Interviewer: The target is a helix-turn-helix domain-containing protein from Actinomycetes, possibly just one domain of it: MSTQVAEMWIPTTETFAARLALIRWRMGWNMKEAALACGFPQQVWRGWELHNRSPRHFAEIAQQISERTGVDDYWIMTGKQNAPRPDGPEGIHDGVRPKGFEPPTF

The starting binder is a nanobody: QVQLQESGGGLVEAGGSLRLSCLGSGLTFSKISFGWFRQAPGKEREFVASISSNGGSTNYADSVKGRFTISRDNAKNTVYLQMSSLKPEDTAVYYCAGLPSIYSQVWGQGTQVTVSS

Here is the predicted structure of the unmutated complex.
């Protein structure tokens, strides 16, 4: 029995296909518009959403979608919100806080 | 603080029309994309229609194209679903949903639409 997921839209974050559908909803795009805006062929995009195909170069593809949509690429890949940057102002810890910056207290 | 409330559901004969409303509160309505979804008994929830924050872009499920129209009135904080040429297959609970950010969704409690033959 073939899977009937064509044109189905699932508002979850559990799969890459579902996250692409959420991006399209946020941006107001159909699949053709989304593929064009993100720089992919329409049939490739449809494969991701409708047939649950996995991208071969997932990190690069997620980064490209992120650049075109403003959506975080970690979320695109995993469905989870991004972690704080580990190497930000916290890497300067000599007991004196830099001007104009308030790193977390250690 | 964002809340959505659907209304306008009911019993209607096949071929008839019905207008659903989705009233939003506690949000900057004009900056949010909205959609309508439906769930029939024993089936998964499915997409019906969506509308962009500026109202300029709409999308429809193939099963409702030409029969349903989504629209919004930002001054009234309301999204509409105009349904016409209704079929028994359209019988479902209809949900309004909004996307205040890509990372979170807000849902209404749903309104029942029943189409009799």
């Amino acid at each position: 029995m073939s899977t009937q997921v064509a044109e189905m839209w699932i508002p979850t974050t559990e799969t890459f296909a579902a996250r692409l559908a959420l991006i399209r909803w946020r941006m107001g795009w159909n699949m053709k518009e989304a593929a064009l805006a993100c720089g992919f062929p329409q049939q490739v995009w449809r494969g991701w959403e409708l047939h649950n195909r996995s991208p071969r170069h997932f990190a690069e593809i997620a980064q490209q979608i992120s650049e075109r949509t403003g959506v975080d690429d970690y979320w695109i890949m995993t469905g989870k919100q991004n972690a704080p940057r580990p190497d930000g102002p916290e890497g300067i810890h000599d007991g004196v806080r830099p001007k104009g910056f308030e790193p977390p207290t250690f | 603080q964002v809340q959505l409330q659907e209304s306008g559901g009911g019993l209607v004969e096949a071929g008839g029309s019905l207008r659903l409303s989705c009233l939003g509160s506690g949000l900057t309505f004009s900056k949010i994309s909205f959609g309508w979804f439906r769930q029939a008994p024993g089936k998964e929830r499915e997409f019906v229609a969506s509308i962009s924050s500026n109202g300029g872009s709409t999308n429809y499920a193939d099963s409702v194209k030409g029969r349903f129209t989504i629209s919004r009135d930002n001054a009234k904080n309301t999204v509409y679903l105009q349904m016409s040429s209704l079929k028994p297959e359209d019988t479902a609970v209809y949900y309004c949903a909004g996307l205040p950010s890509i990372y979170s969704q807000v849902w209404g409690q749903g309104t029942q639409v029943t189409v009799s033959s």

Numbering each chain sequentially, rather than by an antibody scheme, where do they meet?

Designer: The site spans the target's helices and loops, including Trp9, Pro11, Leu22 through Gly28, Val71, Asp72 and Trp75. All three nanobody CDR loops touch it, as does the framework. Every structure and effect on binding here is computed, not measured.

Interviewer: Each change is in the binder, judged against the best design so far, the incumbent. What about Ser33→Gly + Tyr103→Phe?

Designer: Ser33 in CDR1 hydrogen-bonds to the target backbone at Trp25 and Arg26; Tyr103 in CDR3 does so at Asp72. The variant ranks far worse, with no reliable pose. Both changes remove a hydroxyl, so either could be responsible.

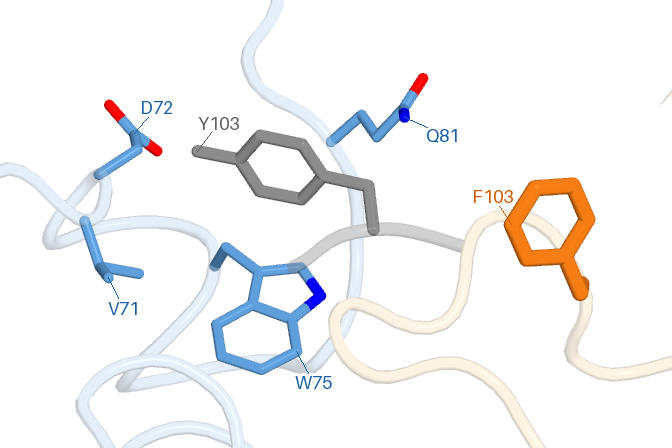
Tyr103→Phe overlaid on the earlier pose, with the old side chain gray, the new one orange, and target Val71, Asp72, Trp75 and Gln81 blue. Only one of the repeated predictions is pictured each time, with dashes for its possible hydrogen bonds; the text goes by what most predictions agree on, which may be fewer bonds.

Interviewer: And Tyr103→Trp?

Designer: Besides its hydrogen bond, Tyr103 rests against target Trp75 and Gln81. Predicted binding is much weaker, and the binder's placement becomes uncertain. The larger indole probably cannot reproduce tyrosine's fit.

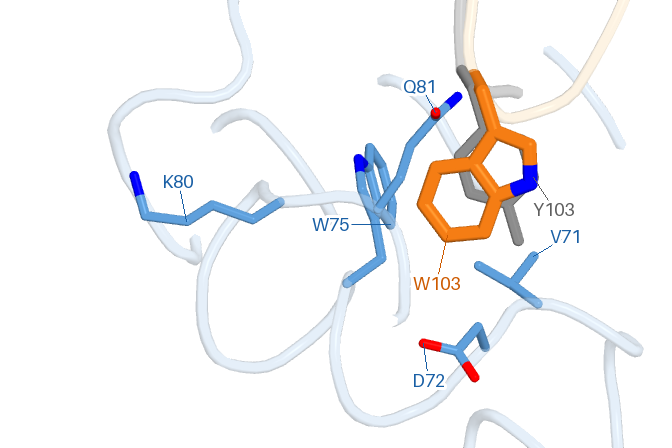
Tyr103→Trp on the earlier pose, by target Asp72, Trp75 and Gln81.

Interviewer: What does Pro100→Ile + Gln105→Glu do?

Designer: In CDR3, Pro100 grazes target Arg26, while Gln105 hydrogen-bonds to the backbone of target Pro11. The pair is predicted to be strongly deleterious. No dependable pose emerges; losing proline may loosen the loop, and glutamate lacks glutamine's hydrogen-bond donor.

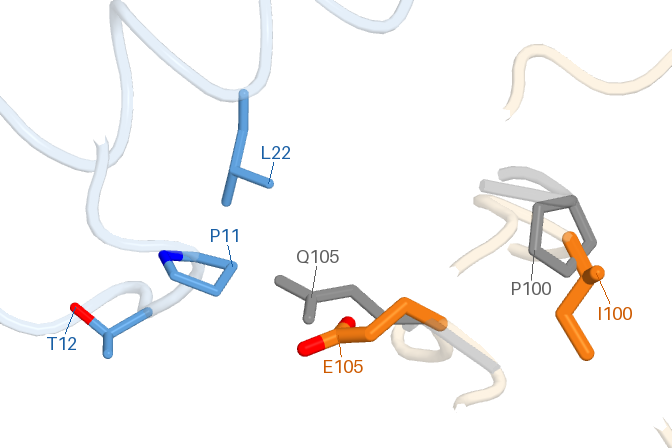
Pro100→Ile + Gln105→Glu on the earlier pose, with target Pro11, Thr12 and Leu22.

Interviewer: How about Ile102→Val + Gln105→Ile?

Designer: Ile102 in CDR3 lies among target Leu22, Ile23, Arg26, Val71 and Trp75, and Gln105 has that bond to Pro11. This ranks better and becomes the incumbent. The pose shifts: Val102 releases Leu22, and Ile105 trades the hydrogen bond for packing against target Pro11, Thr12 and Leu22. Binder Tyr103 gains packing with target Val71 and Asp72, while binder Phe37 leaves target Trp25. Isoleucine plausibly suits this largely nonpolar patch, though neither change is isolated.

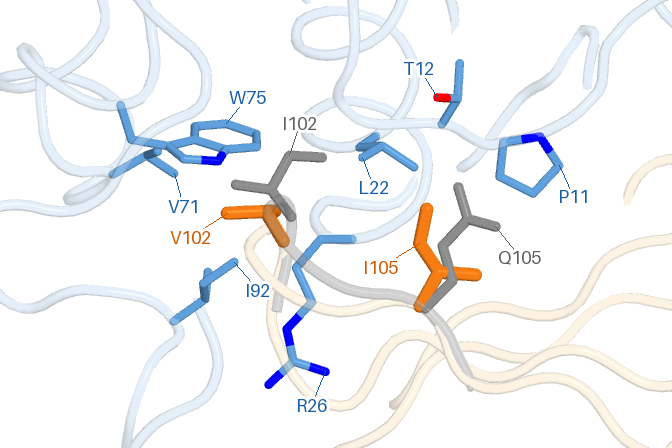
Ile102→Val + Gln105→Ile on the new pose, with target Pro11, Leu22 and Trp75.

Interviewer: And Ser57→Gly + Gly98→Pro?

Designer: Ser57 in CDR2 now only brushes target Gly28, as Gly98 in CDR3 does target Trp25. The modelled interaction gets much weaker, without a trustworthy pose. Such light contacts explain little; altered backbone flexibility may reshape either loop.

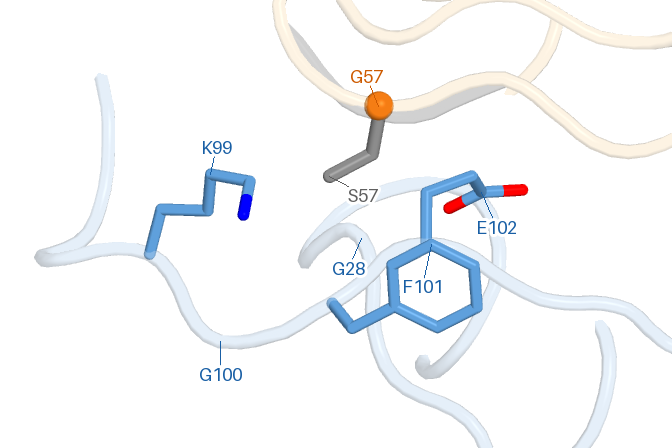
Ser57→Gly on the earlier pose, near target Gly28 and Phe101.

Interviewer: What about Ser52→Thr + Gly98→Ala?

Designer: Ser52 in CDR2 skims target Gly28, and Gly98 skims target Trp25. The variant is predicted to bind worse. Thr52 settles against Gly28, while Ala98 has no lasting contact. Either added methyl group might crowd its loop.

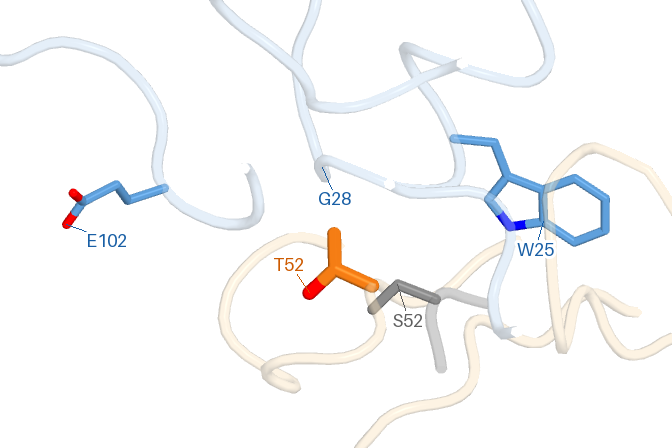
Ser52→Thr with target Trp25, Gly28 and Glu102.

Interviewer: And Asn54→Asp + Asn59→Leu?

Designer: Both are in CDR2, where Asn54 has no consistent partner and Asn59 touches target Thr3. It ranks worse. Neither replacement holds a contact, so the cost may be losing Thr3 or adding a charge.

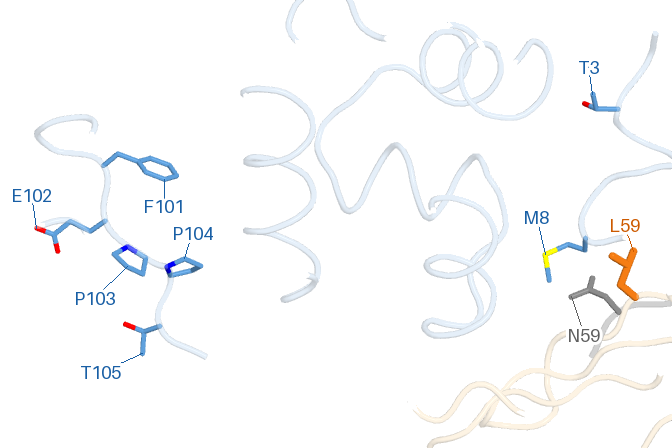
Asn59→Leu with target Thr3, Met8 and Phe101.

Interviewer: What happens with Tyr103→Phe alone?

Designer: Tyr103 contacts target Val71, Asp72, Trp75 and Gln81, hydrogen-bonding to the Asp72 backbone. Predicted binding is weaker. Phenylalanine keeps Trp75 and Gln81 and reaches target Gly95, but loses Val71 and Asp72. The hydroxyl apparently anchors the ring to that target loop.

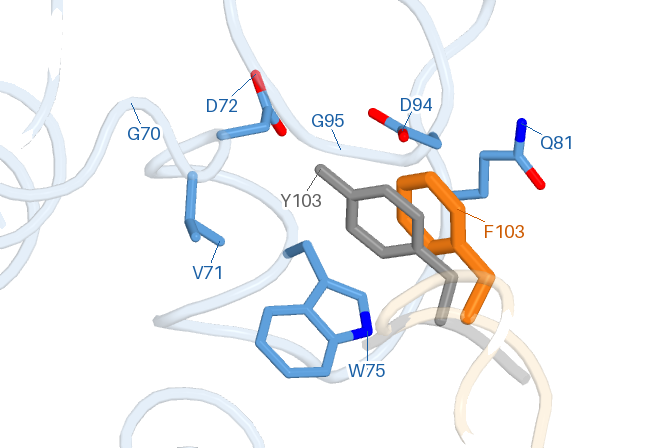
Tyr103→Phe with target Asp72, Trp75, Gln81 and Gly95.

Interviewer: How does Ala97→Ser + Leu99→Val fare?

Designer: In CDR3, Ala97 lightly touches target Trp25, and Leu99 lies against target Leu22, Trp25 and Arg26. The pair ranks far worse and cannot be placed confidently. Valine may be too short for that patch, or serine too polar beside the indole.

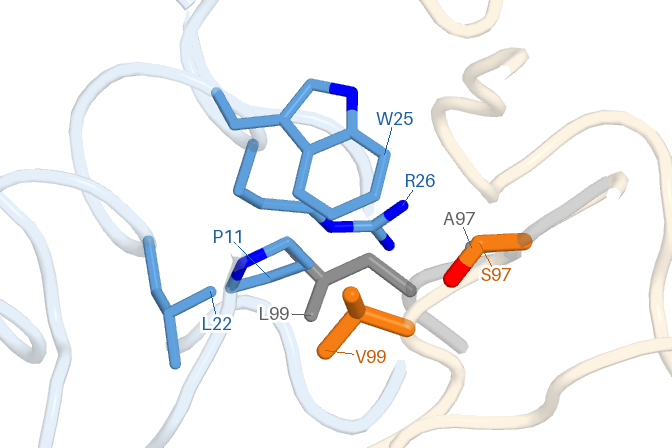
Ala97→Ser + Leu99→Val on the earlier pose, with target Leu22, Trp25 and Arg26.

Interviewer: And Ser33→Lys?

Designer: Ser33 sits against target Trp25 and hydrogen-bonds to its backbone. The change is predicted to be strongly deleterious. Lysine still touches Trp25, but the pose shifts and that bond disappears, as does the backbone bond from binder Phe34 to Trp25. A long, charged side chain probably prevents the close approach.

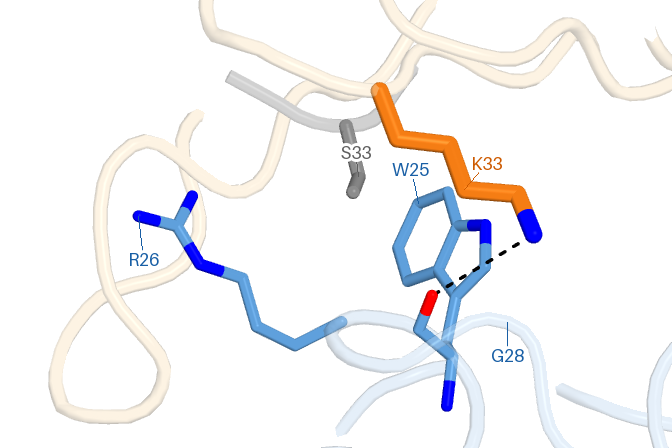
Ser33→Lys with target Trp25, Arg26 and Gly28.

Interviewer: What about Ser53→Gly + Asn54→Leu?

Designer: In CDR2, Ser53 grazes target Arg26, and Asn54 still lacks a partner. The modelled interaction gets stronger, making this the incumbent. Gly53 still grazes Arg26, Leu54 meets target Met27, and binder Ser50 gains contact with target Trp25. Leucine against methionine is a plausible hydrophobic gain, though glycine's flexibility may contribute.

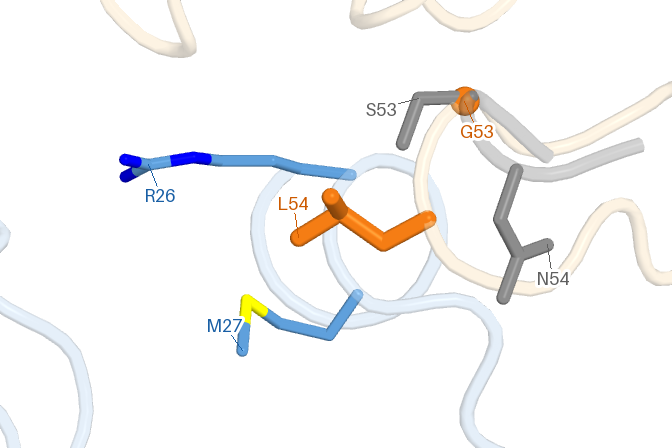
Ser53→Gly + Asn54→Leu on the new pose, with target Arg26 and Met27.

Interviewer: And Ser50→Pro + Leu54→Asp?

Designer: These CDR2 residues touch target Trp25 and Met27, respectively. The variant is predicted to bind far worse. Pro50 hardly reaches Trp25, and Asp54 loses Met27. The pose shifts, taking binder Phe37 and Arg45 off target Ile10, although Phe37 regains Trp25. Proline may distort the strand, and aspartate probably suits methionine poorly.

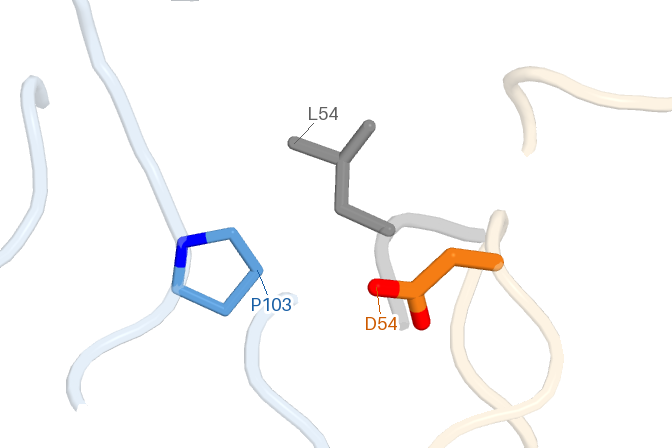
Leu54→Asp on the new pose, with target Pro103.

Interviewer: What does Ser104→His do?

Designer: Ser104 in CDR3 has no persistent target contact. The change is predicted to be neutral, so the incumbent stays. Histidine finds no partner either, which likely explains it.

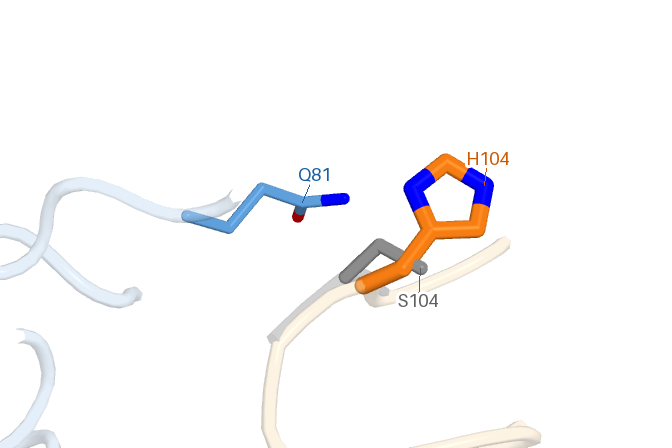
Ser104→His with target Gln81.

Interviewer: How about Ser33→Arg + Gly35→Pro?

Designer: Ser33 hydrogen-bonds to target Trp25, which its CDR1 neighbour Gly35 just brushes. Predicted binding is far weaker, with no credible pose. Arginine may repeat lysine's problem, but proline could also disrupt the backbone.

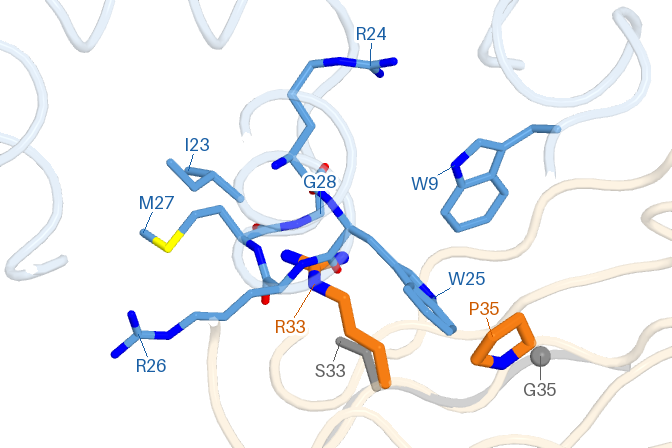
Ser33→Arg + Gly35→Pro on the earlier pose, with target Trp9, Trp25 and Arg26.

Interviewer: And Ser33→Leu + Tyr103→Ile?

Designer: The old residues hydrogen-bond to the target backbone at Trp25 and Asp72. This ranks far worse, leaving the pose unresolved. Neither new side chain can hydrogen-bond, so both anchors are probably lost.

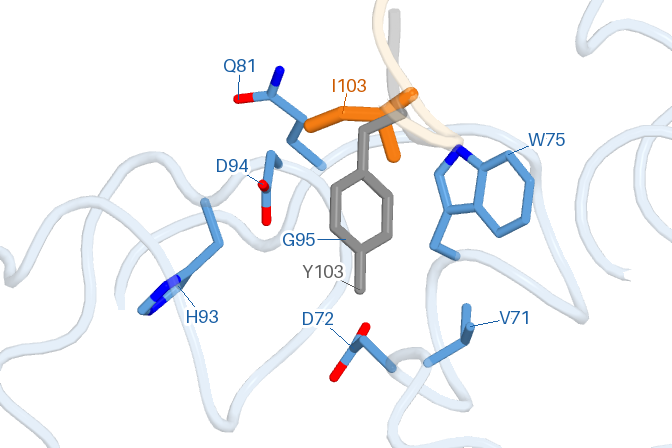
Tyr103→Ile with target Val71, Asp72, Trp75 and Gln81.

Interviewer: What about Leu54→Tyr?

Designer: Leu54 rests on target Met27. The variant ranks about the same, and leucine stays. Tyrosine keeps Met27, touches target Pro103 and forms a backbone-to-backbone hydrogen bond with target Arg26. The extra contacts bring no predicted gain; perhaps covering Met27 is enough.

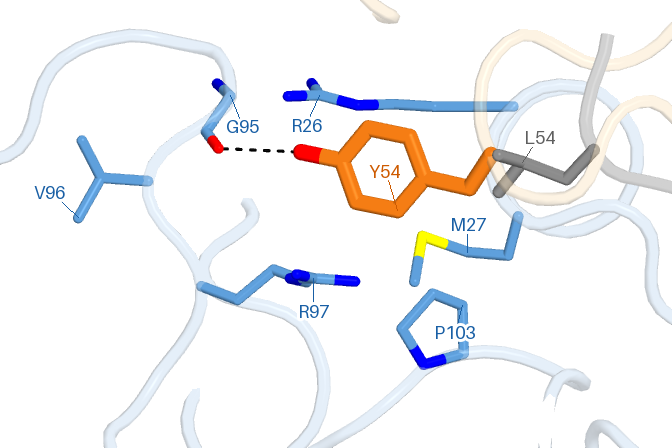
Leu54→Tyr with target Arg26, Met27 and Pro103.

Interviewer: And Phe34→Trp?

Designer: Phe34 in CDR1 hydrogen-bonds through its backbone to target Trp25. The change is predicted to be beneficial and joins the incumbent. That bond persists, binder Leu54 gains a backbone-to-backbone bond with target Arg26, and binder Val102 swaps Arg26 for target Leu22. The effect looks indirect: the larger ring may adjust how the loops sit.

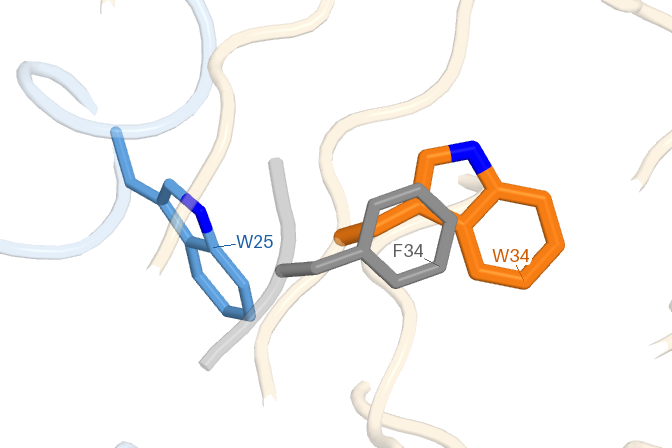
Phe34→Trp with target Trp25.

Interviewer: How does Leu54→Phe + Ile105→Gly fare?

Designer: Leu54 engages target Arg26 and Met27, and Ile105 covers target Pro11, Thr12 and Leu22. The modelled interaction gets far weaker, with no reliable placement. Since tyrosine is tolerated at 54, removing the isoleucine side chain is the likelier cause, though it is not isolated.

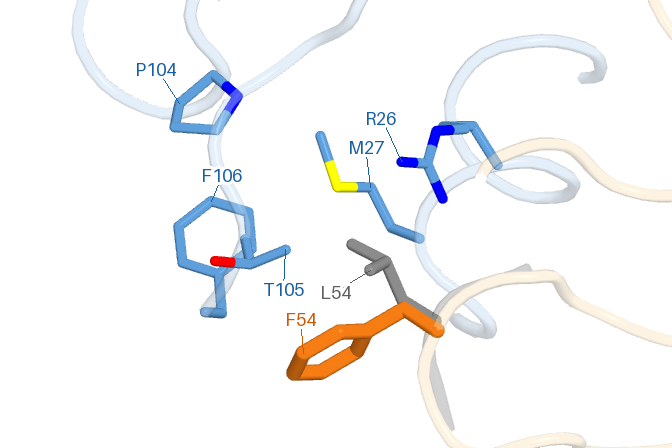
Leu54→Phe on the earlier pose, with target Arg26 and Met27.

Interviewer: Which design is best overall?

Designer: It carries Phe34→Trp + Ser53→Gly + Asn54→Leu + Ile102→Val + Gln105→Ile, ranks far better than the start, and has a confidently predicted interface: QVQLQESGGGLVEAGGSLRLSCLGSGLTFSKISWGWFRQAPGKEREFVASISGLGGSTNYADSVKGRFTISRDNAKNTVYLQMSSLKPEDTAVYYCAGLPSVYSIVWGQGTQVTVSS

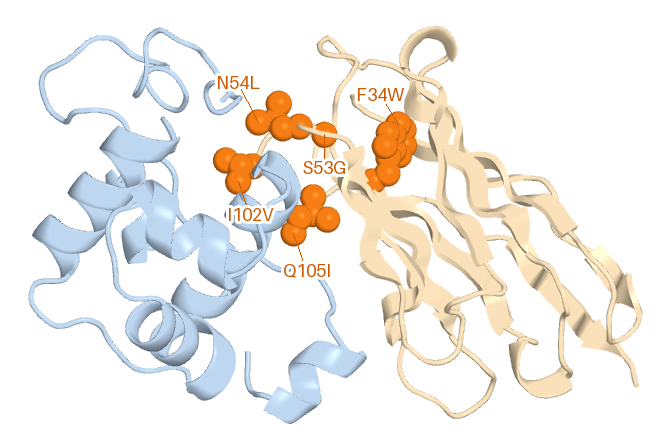
The final complex, with the target pale blue, the binder pale orange and side chains differing from the start as orange spheres.

Interviewer: What does this target want from a binder?

Designer: The predictions favor hydrogen bonds to its backbone, surrounded by nonpolar packing. That means a small serine at binder position 33, against target Trp25, and tyrosine at 103, with its hydroxyl, at target Asp72. Tryptophan is preferred to phenylalanine at binder position 34.

Mostly from paired changes, they also favor binder Leu99, Val102 and Ile105 around target Leu22, and leucine or tyrosine at 54, beside Gly53, against target Met27. The framework's Phe37, Phe47 and Trp107 cover target Trp9 through Pro11, though no variant tests them.

The predictions argue against bulk at binder position 33 and against replacing Tyr103. More tentatively, they disfavor aspartate at 54, a shorter side chain at 99, glutamate or glycine at 105, and proline at 35, 50 or 98.